# Shaping a nanobody against a universal stress protein

We started with a nanobody of 113 residues whose three CDR loops rested against helices, a strand and a loop of its target, a universal stress protein from Nitrososphaerota. Every structure and outcome here came from computation, and none from experiment.

The target: MYYYYAIFFLKGVSRKGVLYVSLSIKKILVTIDGSENSMKAAEYAVSLVKKYDAELTILYVLYSELGFAYSNLLGVTTPKAIEDVLDTQKKDVQKWFDEIRSKLANSKIPVTDKIIVSVSSIVGEIVGFADKEKMDLIILGTRGRTGFKKLLMGSVAEGVVNHSSCPVMVVR

The starting nanobody: QVQLVESGGGLVQPGRSLRLSCAASGYTIDYSALAWYRQAPGKQRELVASISAYSGTNYADSVKGRFTISRDNGKNTVYLQMNSLKPEDTAVYYCNVILLFYWGQGTQVTVSS

Predicted starting complex, target first:
């Protein structure tokens, strides 16, 4: 019972608004991968955290085998090669985090950014993180960086929608 | 100060088991992927097993079915249960926080009759 109701049940049910305390969006998760769709998803997340005075978490899931299961199957990736790729990706990710944070620079909205590593499933890592951190909403783009053509929904977005216990917003 | 301390190594006969522990201090492992590596004399350090925060585990082919990586975030510790040990498992075993490249000093495992 928060900012609609005690004062509000003058705003009652129908035209006075009903979804009051029952819709509490305080913790928003956006997942990014640097793709145009993911950065657009971040823009929507920025807008929503301002609207709800929520806190924002920006998540990048780094798949340790570069989004491929090649090293498990082929055994060809050396530790040094993996380190070089991770270092390059961390630089790119920090740039994206900084870009998103800058859009909230004039606000007091708490922003957390994290890179986490998945050794098996990007979807599982996103959903598991959201559950552990008790996120109220997950926002992500329809496609990732590796999409070849215009798909309606990529495998990560589809997996998160199917497995998330909280609402998911997919941004085209 | 991030510190990783491996323990549980020793000298064992083939077919026996050991459980390695890696206790972290100065760093909370809750969001991290961790791995066990090993290095035998004259060989490169190789990945043995890895565990992500939420999505599962991965194993080198040479240890699948014999080794199990697990974590206890409450104790800030990662484990490697090593069953059916073979002489070729002889190595110094290191734990590592994958993204941050923190290494411990290692623990020696020697499998010998």
């Amino acid at each position: 019972m928060y900012y609609y109701y005690a004062i509000f049940f003058l705003k009652g049910v129908s035209r006075k608004g009903v979804l009051y305390v029952s819709l509490s969006i305080k913790k928003i998760l956006v997942t990014i991968d640097g793709s145009e769709n993911s950065m657009k998803a971040a823009e929507y997340a920025v807008s929503l955290v301002k609207k709800y005075d929520a806190e924002l978490t920006i998540l990048y899931v780094l798949y340790s085998e570069l989004g491929f299961a090649y090293s498990n199957l082929l055994g060809v990736t050396t530790p040094k090669a993996i380190e070089d790729v991770l270092d390059t990706q961390k630089k790119d990710v920090q740039k994206w985090f900084d870009e998103i944070r800058s859009k909230l620079a004039n606000s007091k909205i708490p922003v957390t950014d994290k890179i986490i590593v998945s050794v098996s499933s990007i979807v599982g890592e996103i959903v598991g993180f959201a559950d552990k951190e008790k996120m109220d909403l997950i926002i992500l783009g329809t496609r990732g960086r590796t999409g070849f053509k215009k798909l309606l929904m990529g495998s990560v977005a589809e997996g998160v929608v199917n497995h998330s216990s909280c609402p998911v917003m997919v941004v085209r | 100060q991030v510190q990783l301390v491996e323990s549980g190594g020793g000298l064992v006969q083939p077919g026996r088991s050991l459980r390695l522990s890696c206790a972290a201090s100065g760093y909370t492992i809750d969001y991290s992927a961790l791995a066990w590596y090993r290095q035998a004399p004259g060989k490169q350090r190789e990945l043995v097993a890895s565990i992500s925060a939420y999505s599962g585990t991965n194993y080198a082919d040479s240890v699948k079915g014999r080794f199990t990586i697990s974590r206890d975030n409450g104790k800030n510790t990662v484990y490697l249960q090593m069953n059916s040990l073979k002489p070729e498992d002889t190595a110094v075993y290191y734990c590592n926080v994958i993204l941050l490249f923190y290494w411990g000093q290692g623990t020696q495992v020697t499998v010998s009759s």

Numbering runs sequentially along each chain, not by an antibody scheme. In CDR1, Tyr31 lay against the target's Lys114, Phe129 and Glu133. In CDR2, Ala53, Tyr54 and Ser55 gathered around target Glu125, each hydrogen-bonding to it through the backbone. In CDR3, Leu99 met target Lys90 and Val117, while Phe101 met target Glu83 and Leu86.

Each mutant was built on, and compared with, the best design so far, which we will call the template.

## 1. Y54V

The first change was Y54V, and the mutant ranked far lower than the template. The binder's tyrosine had spread across target Glu125, Gly128, Phe129 and Lys132. With valine, the nanobody could not be placed reliably, perhaps because a short, branched side chain could not cover that stretch of helix.

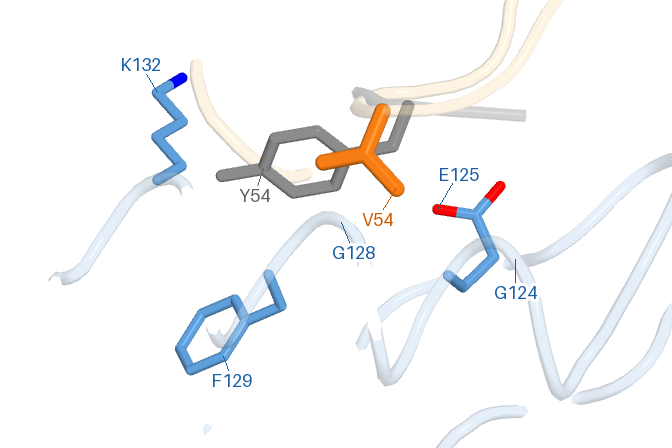
Y54V beside target Glu125, Gly128, Phe129 and Lys132, with the old side chain gray, the new one orange and target residues blue. Throughout, dashed lines are the polar contacts of just the one model drawn; the discussion ignores those that don't recur across predictions.

## 2. A53H and G56S

A53H and G56S came together, and their predicted effect was strongly negative. Binder Ala53 had bonded to target Glu125 through its backbone, while Gly56 had only grazed target Val119 and Ser120. No dependable arrangement emerged. Histidine may have crowded the interface, or the loop may have needed glycine's flexibility.

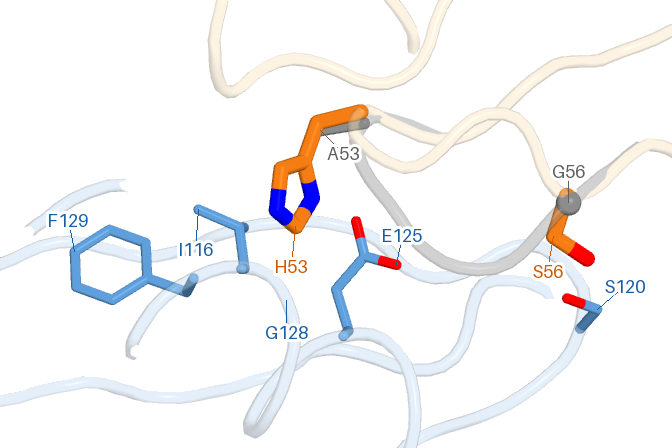
A53H and G56S laid onto the template's pose, near target Ser120, Glu125 and Phe129.

## 3. G56Q

With G56Q alone, the design scored far below the template. Its position became uncertain, which the glycine's faint contacts with target Val119 and Ser120 did not explain. Glycine allows backbone angles that other residues resist, so its role may have been to shape the CDR2 turn.

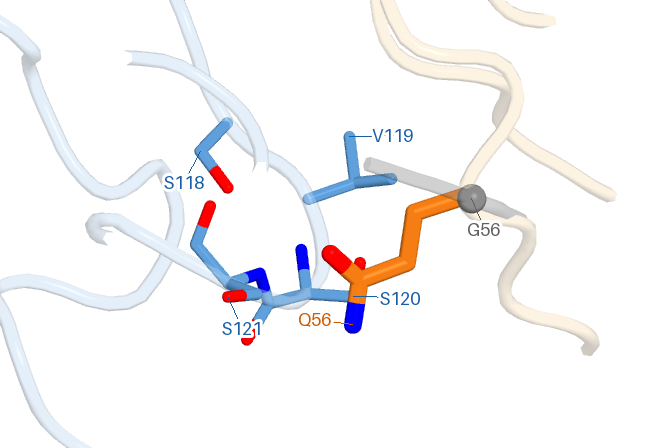
G56Q overlaid on the template's pose, beside target Ser118, Val119, Ser120 and Ser121.

## 4. Y31W

Next came Y31W, and the modelled interface deteriorated sharply. Binder Tyr31 had touched target Lys114 and Phe129 and hydrogen-bonded to target Glu133, whereas the mutant found no convincing placement. Tryptophan is also aromatic, but its larger ring may have fitted poorly among those neighbours.

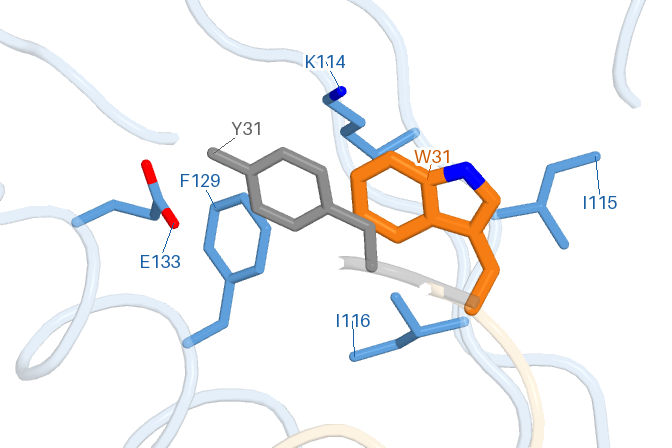
Y31W with target Lys114, Ile116, Phe129 and Glu133.

## 5. Y54I and G56E

The mutant carrying Y54I and G56E ranked far lower. It gave up both the ring that covered the target helix and the glycine beside the target loop, and no trustworthy contacts could be assigned. Each position had already proved sensitive alone, so either change might have been enough.

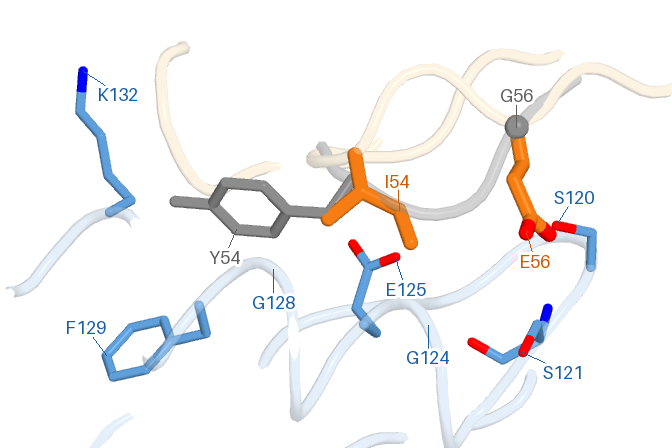
Y54I and G56E laid onto the template's pose, near target Ser120, Glu125, Phe129 and Lys132.

## 6. F101L

In CDR3, F101L left the ranking essentially unchanged. Binder Phe101 had rested against target Glu83 and Leu86, while leucine only brushed Glu83. Giving up that packing cost little, suggesting that it had contributed little. The starting design remained the template.

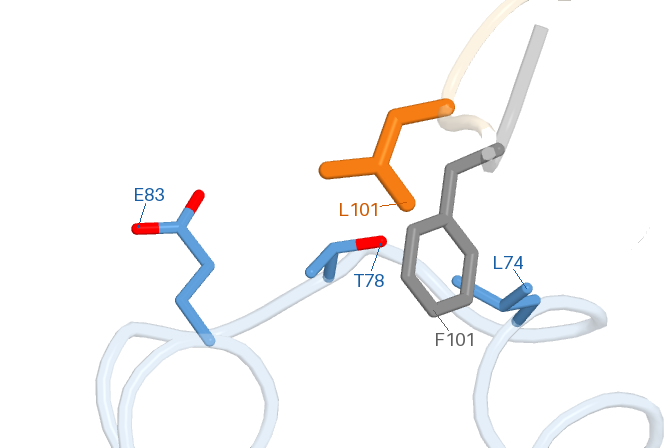
F101L, with the old binder laid onto the new pose, near target Leu74, Thr78 and Glu83.

## 7. L99D

With L99D, the modelled interface improved. Binder Leu99 had leaned on target Lys90 and Val117. Aspartate kept the valine contact and made a hydrogen bond to Lys90 through its own backbone. A negative charge may have suited the nearby lysine, although no salt bridge appeared.

The gain may also have come from elsewhere. Binder Asn58 now touched target Phe68 and bonded to the backbone of target Val119, while binder Ser55 lost a hydrogen bond to target Ser120. This mutant became the template.

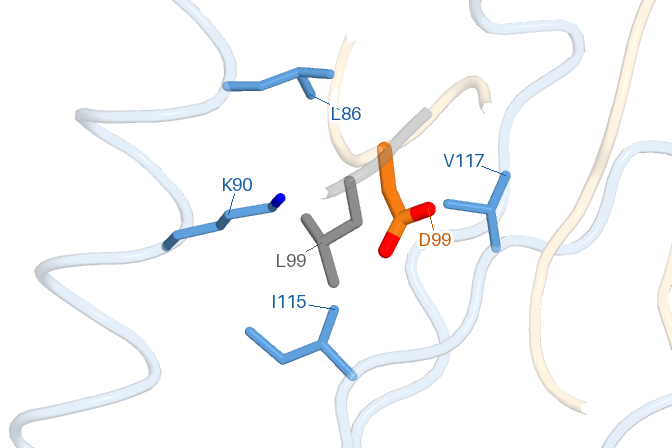
L99D among target Leu86, Lys90, Ile115 and Val117.

## 8. Y31R and S52G

Combining Y31R with S52G had a strongly negative predicted effect. Binder Arg31 formed a salt bridge with target Glu133, but lacked the tyrosine's packing against target Lys114, Ile116 and Phe129. Binder Gly52 lost the serine's hydrogen bond to the backbone of target Val119, and nearby Ser55 lost bonds to target Ser118, Ser120 and Glu125. One salt bridge apparently could not offset all this, though neither change could be blamed separately.

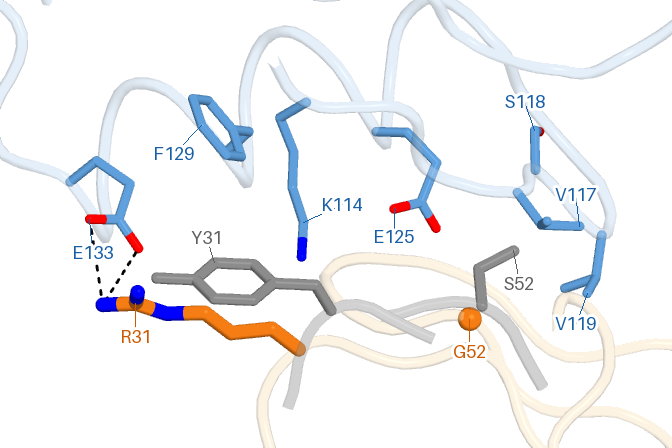
Y31R and S52G with target Lys114, Val119, Glu125 and Glu133.

## 9. S55N and D99M

S55N paired with D99M scored far below the template. Binder Ser55 had bonded to target Ser118, Ser120 and Glu125, and binder Asp99 to target Lys90. Afterwards there was no reliable complex to inspect. Asparagine may have been too large for the serine's niche, but methionine also removed a charge, so the cause stayed open.

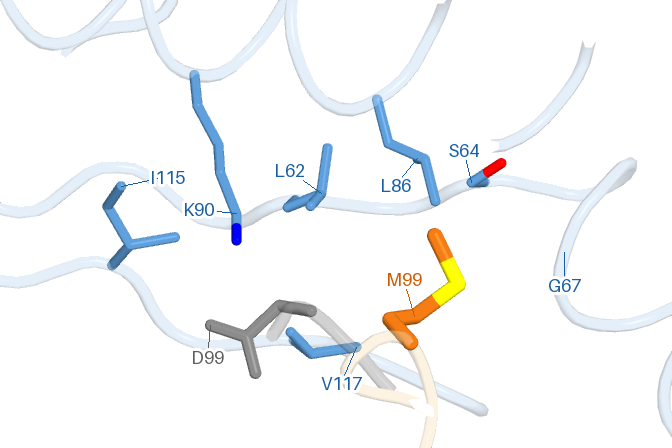
D99M near target Leu86, Lys90 and Val117.

## 10. S55D

The single change S55D ranked far lower. The binder serine's hydrogen-bond network gave way to an uncertain placement. Aspartate would have put a negative charge next to target Glu125 while removing a hydroxyl donor, a plausible double penalty.

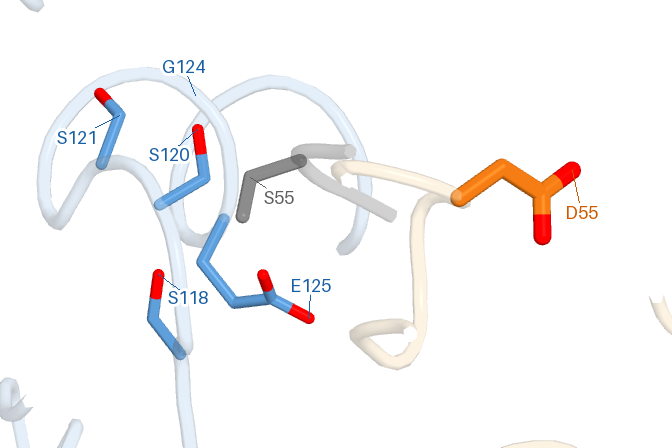
S55D overlaid on the template's pose, with target Ser118, Ser120 and Glu125.

## 11. S55A

Under S55A, the modelled interface deteriorated greatly. Binder Ala55 still nestled against target Ser121, Gly124 and Glu125 and kept its backbone bond to target Ser120, but its hydrogen bonds to target Ser118 and Glu125 were gone.

Binder Ser52 picked up a bond to Glu125, yet binder Ala53 lost its own, and Asn58 let go of target Phe68 and Val119. So being small was not sufficient: the hydroxyl seemed to help organize the whole loop.

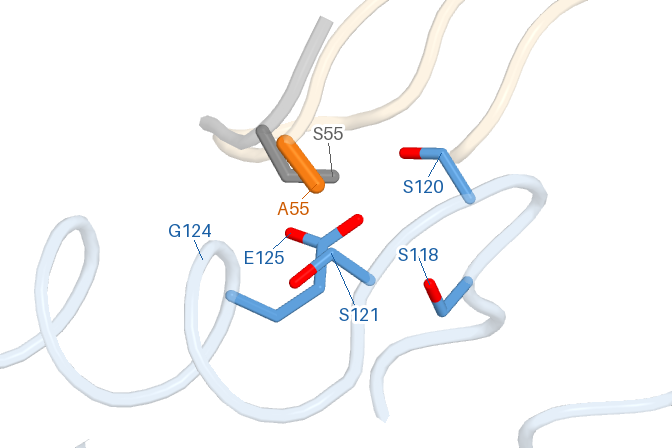
S55A beside target Ser118, Ser120, Ser121, Gly124 and Glu125.

## 12. Y54I

Y54I, this time alone, had a large negative predicted effect. The binder tyrosine's contacts along the target helix had no credible replacement, even with Gly56 intact. Like valine, isoleucine is hydrophobic and branches near the backbone, which suggested that the site called for a ring's reach and flat shape.

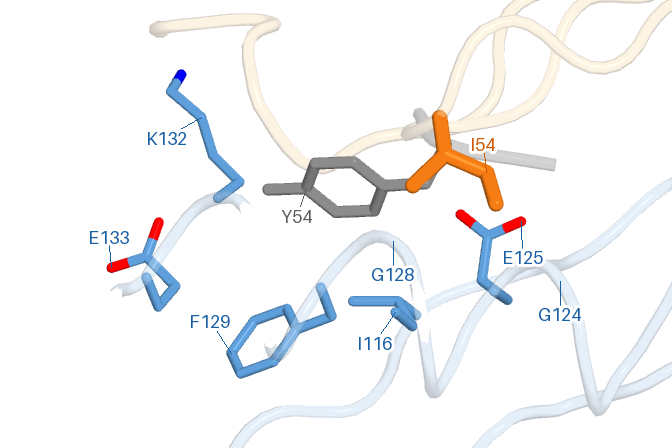
Y54I laid onto the template's pose, against target Glu125, Gly128, Phe129 and Lys132.

## 13. Y31Q and Y59S

Y31Q together with Y59S scored above the template. Binder Gln31 gave up the ring's packing against target Ile116 and Phe129, but hydrogen-bonded to both Lys114 and Glu133 on the target. An amide can accept and donate hydrogen bonds, which probably suited these oppositely charged neighbours.

Binder Ser59 just reached target Phe68, whereas Tyr59 had made no consistent contact, and binder Phe101 lost touch with target Leu86. Neither change was tested alone, so the credit belonged to the pair. Both joined Asp99 in the new template.

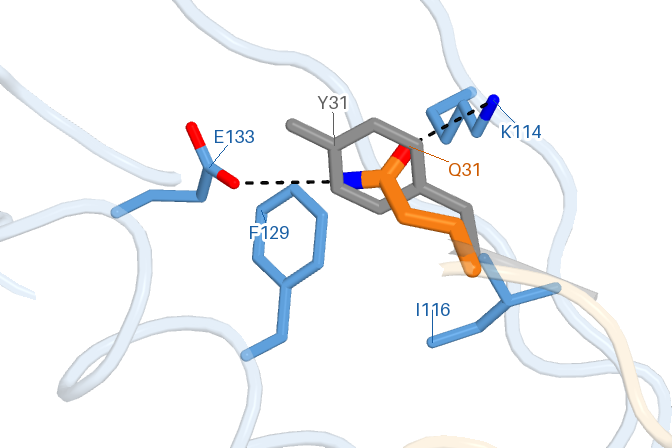
Y31Q with target Lys114, Ile116, Phe129 and Glu133.

## 14. S55H

The S55H mutant ranked lower than this template. Binder His55 made backbone bonds to target Ser120 and Glu125 and touched target Gly124, but lacked the serine's side-chain bonds to target Ser118 and Glu125. Added contacts, from binder Asn58 to target Val119 and from binder Phe101 to target Leu86, apparently did not make up the difference.

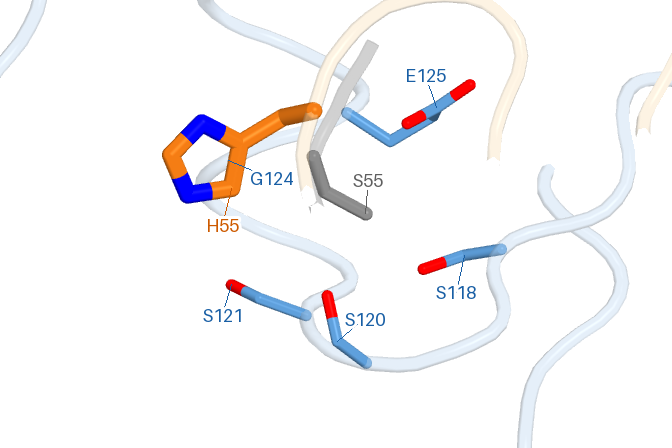
S55H near target Ser118, Ser120, Gly124 and Glu125.

## 15. Q31K and F101Q

For Q31K with F101Q, the predicted effect was negative. Binder Lys31 made a salt bridge to target Glu133 but lost the glutamine's contacts with target Lys114, possibly through charge repulsion. Binder Gln101 lay against target Glu83, whereas the phenylalanine had by now rested on target Pro79. Framework Leu47 also parted from target Phe68. Either change could have contributed.

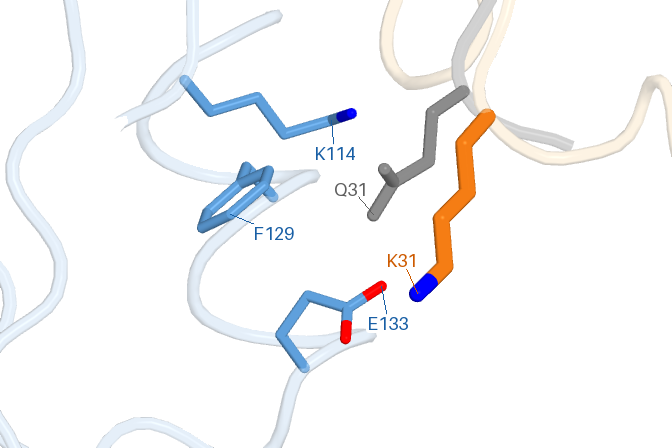
Q31K with target Lys114, Phe129 and Glu133.

## 16. S55G and D99L

S55G and D99L sent the design far below the template. Binder Ser55 had bonded to target Ser118 and Glu125, and binder Asp99 to target Lys90, but the mutant could not be docked with confidence. Leu99 had been compatible with the starting interface, so the missing hydroxyl was the likelier cause, though this pair could not establish that.

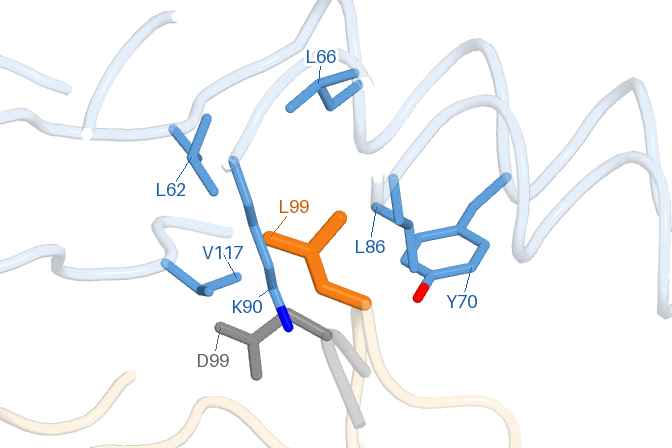
D99L among target Leu86, Lys90 and Val117.

## 17. Y54D

With Y54D, the modelled interface deteriorated severely. Binder Tyr54 had covered target Ile116, Glu125, Gly128, Phe129 and Lys132, and the mutant had no well-defined position. Aspartate offered little surface for packing and was probably repelled by Glu125. The template stayed as it was.

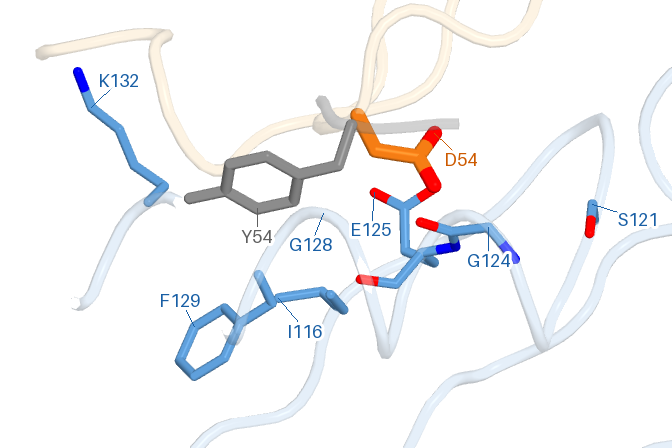
Y54D overlaid on the template's pose, near target Ile116, Glu125, Phe129 and Lys132.

## The resulting design

The best design was mutant 13, carrying Y31Q, Y59S and L99D. It ranked far higher than the start, and its interface was predicted with moderate confidence.

Its sequence: QVQLVESGGGLVQPGRSLRLSCAASGYTIDQSALAWYRQAPGKQRELVASISAYSGTNSADSVKGRFTISRDNGKNTVYLQMNSLKPEDTAVYYCNVIDLFYWGQGTQVTVSS

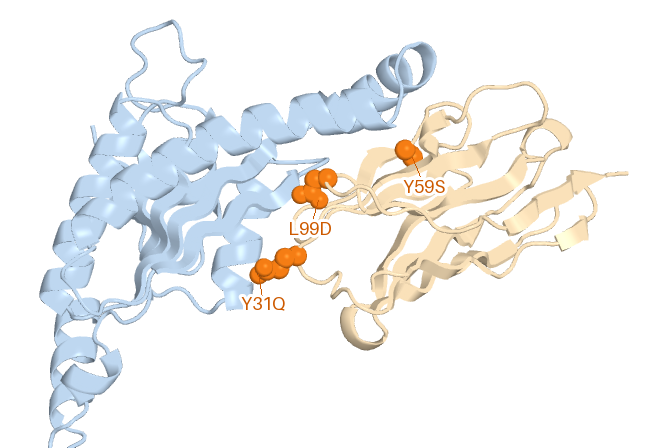
The final complex, with the target pale blue, the binder pale orange and side chains that differ from the start as orange spheres.

## What this target wants from a binder

Above all, the predictions favored a CDR2 loop fitted around target Glu125. That meant tyrosine at binder position 54 to cover the helix, and serine at 55 to bond with target Ser118 and Glu125. They also favored glycine at 56, probably for the turn. Binder Ser52 and Ala53 supplied hydrogen bonds, though neither was changed alone.

Around that core, they favored a neutral amide at binder position 31, bridging target Lys114 and Glu133 and tested only alongside Ser59, and aspartate at 99 near target Lys90. Binder Leu47 and Asn58 added packing against target Phe68, while position 101 accepted leucine as readily as phenylalanine.

The predictions argued against short branched or acidic side chains at 54, every replacement tried at 55 and 56, and tryptophan at 31. Positive charges at 31 appeared only in double mutants, but both ranked lower despite a new salt bridge, a reminder to weigh each contact gained against those given up.